A proline sits in a loop just past a helix, offering a binder its small, nonpolar ring. Around it lie strands, loops and the tail of the chain. This is our site on an Hfq-related domain-containing protein from Synechococcales, and our binder is a nanobody.

Here is the target: MGSSPDRRSADLDTSQPGVRQIQAWIRAELPLSLQLSNGSNLSGRPLWIDPCFLAVEPEPGASPVLINRDAIVLLRSLA

And here is the starting nanobody: QVQLQESGGGVVGPGGSLRLACAFSGRTSGLFVVAWFRQTPGEERDFVAAITWYNDRTSYGDFVEGRFTITRDNAKNTVNLQMNFLKPEDTADYYCAAVRWGSSGGPYDYWGQGTQVTVSS

Backbone model:
Amino acid sequence: MGSSPDRRSADLDTSQPGVRQIQAWIRAELPLSLQLSNGSNLSGRPLWIDPCFLAVEPEPGASPVLINRDAIVLLRSLA
Amino acid sequence: QVQLQESGGGVVGPGGSLRLACAFSGRTSGLFVVAWFRQTPGEERDFVAAITWYNDRTSYGDFVEGRFTITRDNAKNTVNLQMNFLKPEDTADYYCAAVRWGSSGGPYDYWGQGTQVTVSS
């Protein structure tokens, strides 16, 4: 029994090209800019991604901000 | 605030080289990314190169094809773009741009006035 009862898969779906692109940006430590569905923007260093969140360091040494992936309208590399 | 000023543009023959510089002044702490863009009249700006401040990683637009190199000089507060093997297609206004950590605008908040590069025989 590998899966959660309420989801067939809770794992990050690496078959999706968007997921692989974000993972490449994380490995390369490329700076990102995000536009969120509530109209706000933020930028920072990407740290990790899971099925629900993208984690970003918004300033050097600051605690990560976890961004709900469903709230991301546009995500781009600044570099 | 940070001010950017480009220099080093000019006229050069095909296959030639130019070195652009972007000088920073004002509040230069807290830079996140510095980049070069280029633009021809009537077209959108094209990404040329960027350097990430926290790890000095560099990125280039596909059309660069290994011909340009972006470098950072902390002592002079500059970012430089070495441009080799220039082609007529590289003729454009070249702009330096920057963004600080924590920017909520973007993607880039600060822009220079531009420097013209003209490649002609």

Nothing here comes from an assay: the structures and all effects on binding are a model's predictions. Residues are numbered sequentially along each chain, rather than by an antibody scheme, which makes our proline P31. We compare each design with the best so far, which we call the reference.

## Design 1: A50D

We begin in CDR2 with A50D, and predicted affinity falls. The alanine rests against the target's last residue, A79, while the aspartate version cannot be placed with confidence. A negative charge probably fits poorly so close to the chain's end.

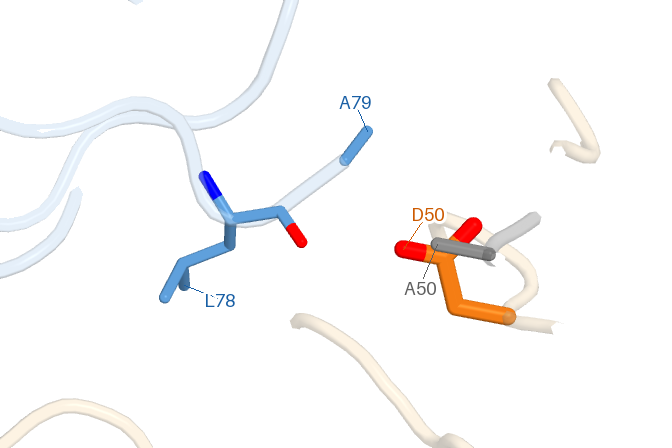
A50D beside target L78 and A79, with the old side chain gray, the new one orange and target residues blue. These views use one predicted model apiece and draw its polar contacts as dashes; the text counts only contacts that most of the models share.

## Design 2: F32K

F32K, in CDR1, is expected to hurt badly. The phenylalanine lies across target P31, S43, G44 and L78. We have no reliable pose for lysine, but covering a charge on this largely nonpolar patch is likely costly.

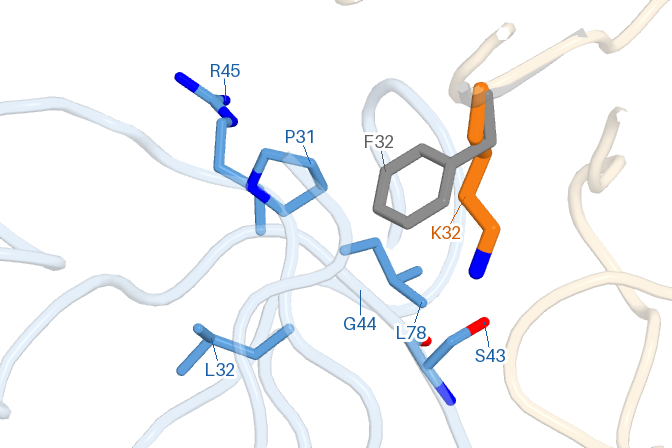
F32K, laid onto the earlier pose, near target P31, S43, G44 and L78.

## Design 3: Y54G

With Y54G in CDR2, the nanobody is predicted to bind worse. The tyrosine leans on target E29 and R45 and hydrogen-bonds to the E29 backbone. The new pose is uncertain, though glycine has no side chain to replace that ring.

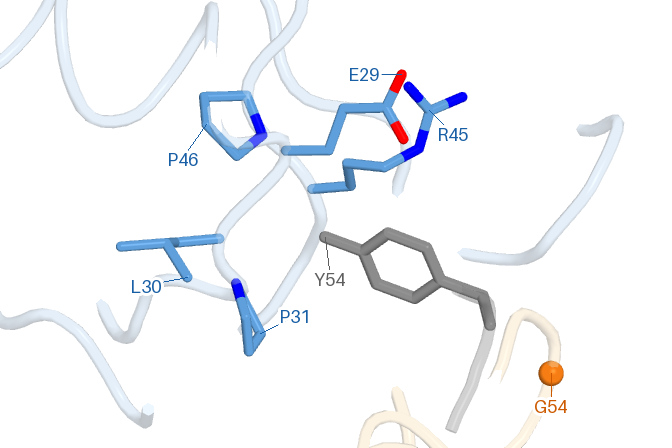
Y54G near target E29, P31 and R45.

## Design 4: S103D

S103D, in CDR3, leaves predicted affinity about level. Serine only grazes target L42 and S43, and aspartate only grazes S43. Elsewhere, binder R57 reaches target L30. Neither side chain at 103 seems to contribute much, and we keep the serine.

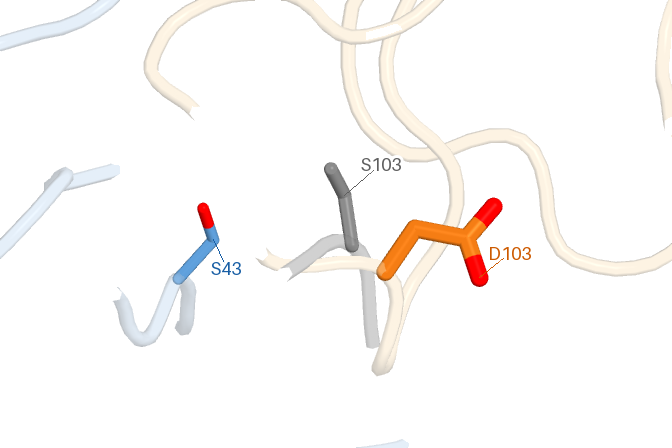
S103D beside target S43.

## Design 5: Y54M and W101L

Pairing Y54M in CDR2 with W101L in CDR3 is computed to be strongly unfavorable, with no dependable pose. We give up the tyrosine at target E29 and R45, and the tryptophan along target P58, E59 and P60. Smaller side chains may cover these surfaces poorly, but we cannot divide the blame.

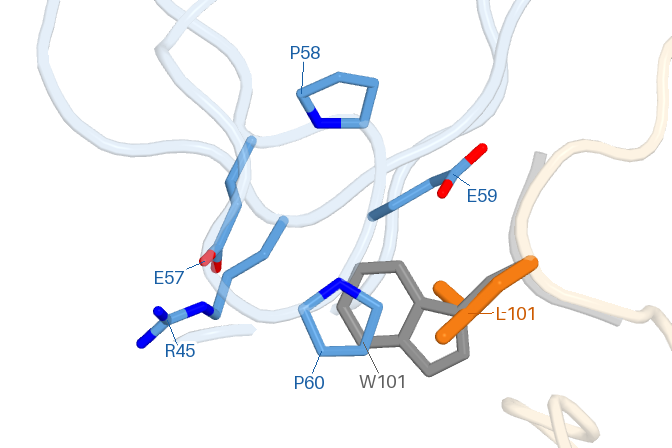
W101L, laid onto the earlier pose, near target R45 and E57 through P60.

## Design 6: T52V

Next comes T52V in CDR2, and predicted affinity rises. Both side chains touch target P31, but valine has a methyl in place of the hydroxyl, plausibly a better partner for proline's ring. At target A79, binder S59 gains a hydrogen bond to the backbone and framework F47 loses contact. This becomes the reference.

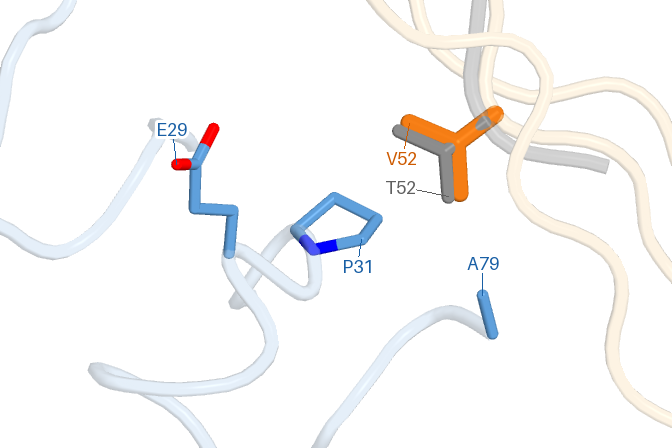
T52V near target E29, P31 and A79.

## Design 7: V52W

At the same position, V52W is predicted to diminish binding sharply. Valine fits against target P31, whereas tryptophan yields no trustworthy pose. The space probably suits a nonpolar group only if it is small.

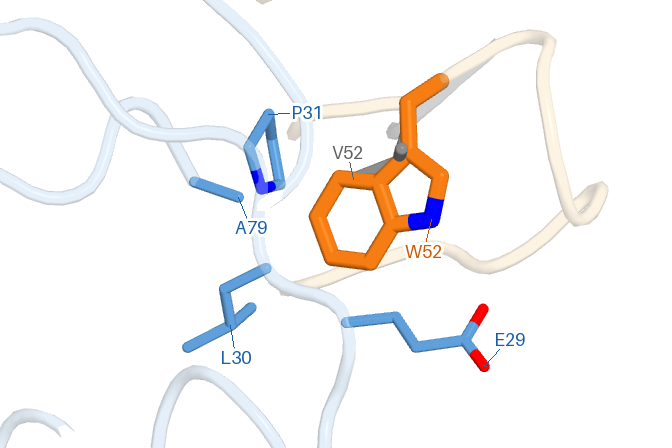
V52W near target E29, L30, P31 and A79.

## Design 8: F32E

Back in CDR1, F32E is expected to hurt. Glutamate replaces the ring covering target P31, S43, G44 and L78, and the pose becomes uncertain. Taken with lysine, this suggests that the patch dislikes charge of either sign.

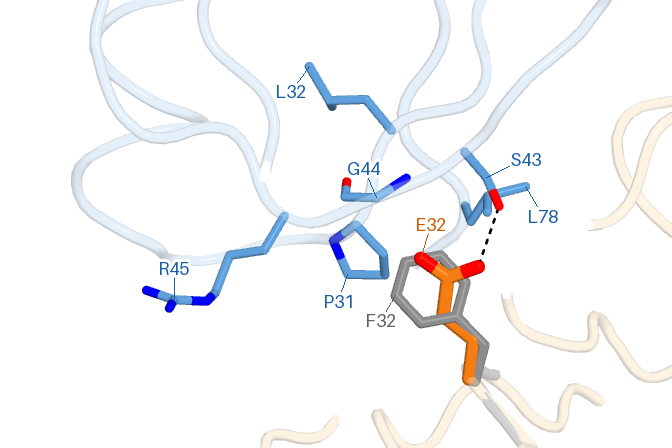
F32E near target P31, S43, G44 and L78.

## Design 9: F32H and R57Y

Predicted affinity falls when F32H in CDR1 joins R57Y in CDR2. Histidine is a more polar ring for the patch around target P31, and tyrosine replaces an arginine that touches target A28 and hydrogen-bonds to its backbone. Either could be responsible, and the pose is unresolved.

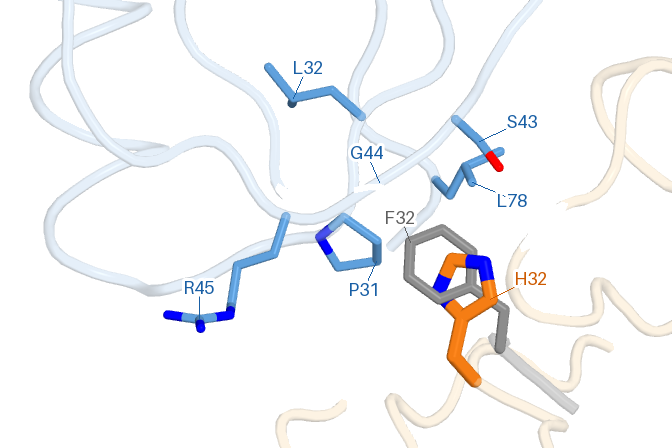
F32H near target P31, S43, G44 and L78.

## Design 10: A50F

A50F, in CDR2, is predicted to bind far worse. We lose the alanine that meets target A79 and get no convincing pose. Since aspartate and phenylalanine are both larger, lack of room could explain both results.

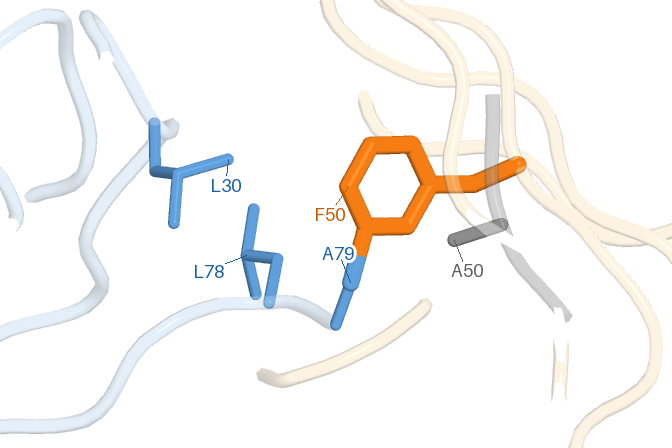
A50F near target L30, L78 and A79.

## Design 11: Y108K

In CDR3, Y108K is computed to be highly unfavorable. The tyrosine rests on target L78 and hydrogen-bonds to its backbone. Lysine's placement is in doubt, but a flexible, charged chain seems a poor substitute beside a leucine.

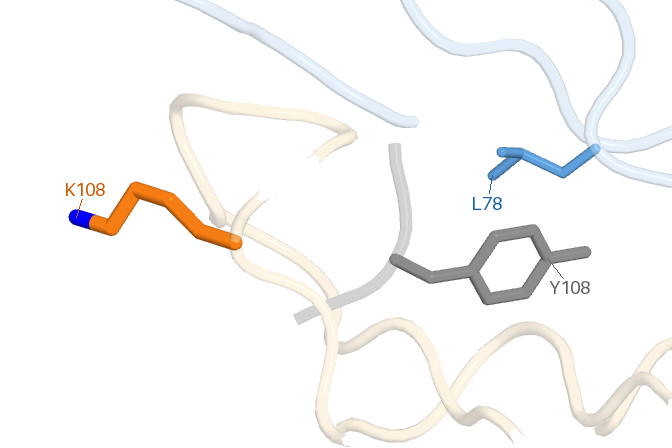
Y108K, laid onto the earlier pose, beside target L78.

## Design 12: S59H

S59H, in CDR2, is expected to diminish binding. The serine nestles against target A79 and hydrogen-bonds to its backbone. Histidine may be too bulky to do the same, although we lack a firm pose.

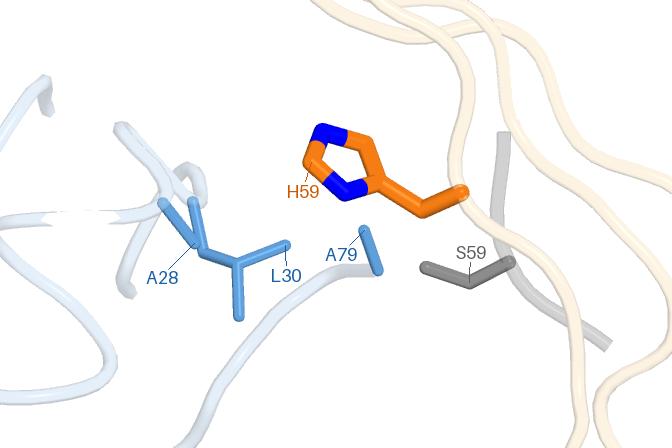
S59H near target A28, L30 and A79.

## Design 13: V33S

For V33S in CDR1, predicted affinity drops. Valine spans target P31 and L78. Serine trades those contacts for a hydrogen bond to the L78 backbone, while binder Y54 picks up P31. Apparently the new bond does not repay the lost nonpolar contact.

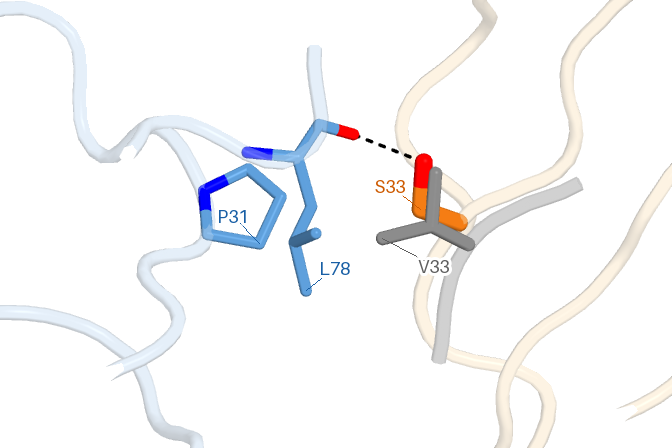
V33S beside target P31 and L78.

## Design 14: S103I and P107V

Two CDR3 changes together, S103I and P107V, are predicted to boost binding greatly. Serine 103 only brushes target N41, L42 and S43, whereas isoleucine settles against L42. Valine keeps proline's contact with target R76. Binder W101 extends to target G44 and E57, and Y54 gains P31.

There are losses too: binder A50 leaves A79, R57 no longer rests on A28, and Y108 loses its hydrogen bond to L78. Added nonpolar contact plausibly outweighs these, but we cannot credit either change alone. Both enter the reference.

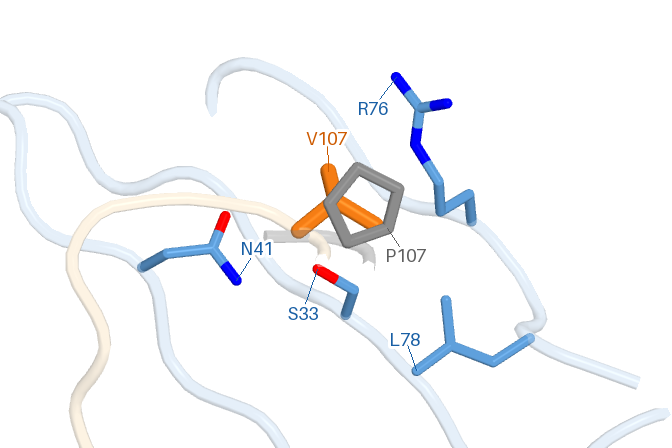
P107V near target S33, N41, R76 and L78.

## Design 15: S104L

One residue along from the isoleucine, S104L makes predicted affinity fall steeply, and no secure pose emerges. The serine's backbone hydrogen-bonds to the backbone of target N41. Leucine could in principle do likewise, so the contacts don't explain this; its bulk may disturb the loop.

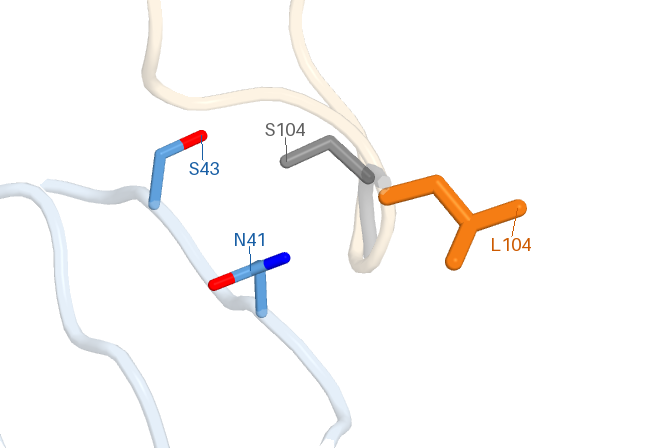
S104L beside target N41 and S43.

## Design 16: W101H

W101H, also in CDR3, is predicted to bind much worse. By now the tryptophan covers target G44, R45 and E57 through P60. The histidine pose is unreliable, but its smaller ring probably cannot span that surface.

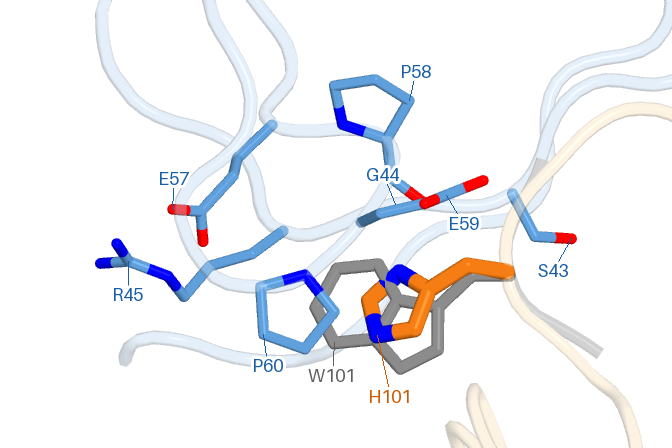
W101H near target G44, R45 and E57 through P60.

## Design 17: Y108H

Y108H, further along CDR3, is expected to hurt considerably. Tyrosine lies against target L78, while histidine only skims N41 and S43. Binder V99 takes up L78, and Y54 loses P31. As with lysine, a more polar replacement for the large ring seems unwelcome.

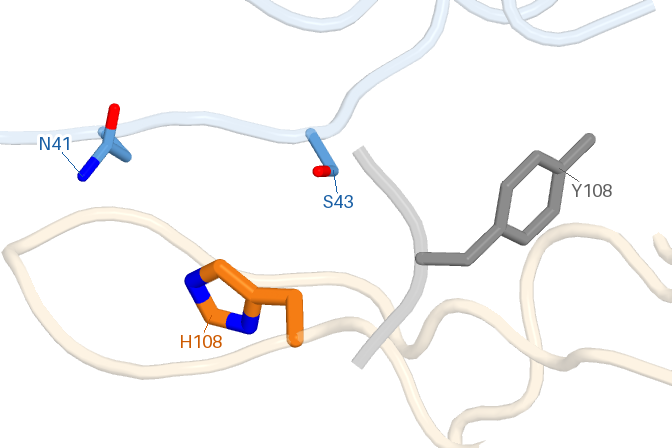
Y108H near target N41 and S43, with the old binder laid onto the new pose.

## Design 18: F32L

We return to CDR1 with F32L, which is expected to help. Leucine keeps target P31, S43 and G44 but releases L78, which binder V99 now touches. Binder V107 moves from target R76 to S33, and Y108 leaves L78. Unlike lysine, glutamate and histidine, leucine keeps the position nonpolar, and its smaller size may let the loops settle better. We carry it forward.

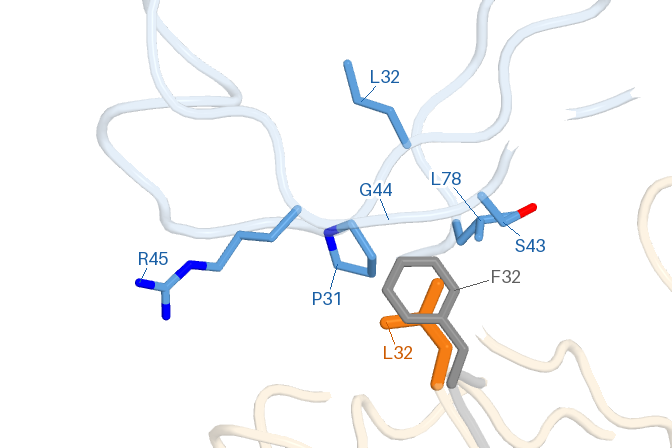
F32L near target P31, S43, G44 and L78.

## What this target wants

Our best design combines F32L, T52V, S103I and P107V. It has a confidently modelled interface and is predicted to bind far better than the start.

Here is its sequence: QVQLQESGGGVVGPGGSLRLACAFSGRTSGLLVVAWFRQTPGEERDFVAAIVWYNDRTSYGDFVEGRFTITRDNAKNTVNLQMNFLKPEDTADYYCAAVRWGISGGVYDYWGQGTQVTVSS

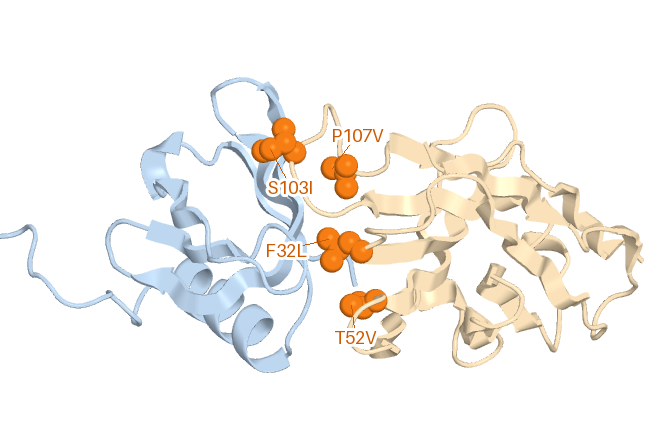
The whole final complex, with the target pale blue, the binder pale orange and the side chains that differ from the start as orange spheres.

Around target P31, the predictions favor modestly sized nonpolar side chains: leucine at binder position 32 and valines at 33 and 52. They favor large aromatics at 54, against target E29, P31 and R45, and at 101, across G44, R45 and E57 through P60. Isoleucine 103 on target L42 and valine 107 on S33 are favored as a pair. Tyrosine is preferred at 108, although its final contacts don't show why.

The modelled hydrogen bonds go to the target's backbone: from binder Y54 and N55 to E29, from R57 to A28, and from the main chain of G102 and S104 to S43, P58 and N41.

Finally, the predictions argue against charge at 32, serine at 33, smaller rings or chains at 101, and bulk at 50, 52, 59 or 104. They favor close nonpolar contact, with each side chain sized to the space it fills.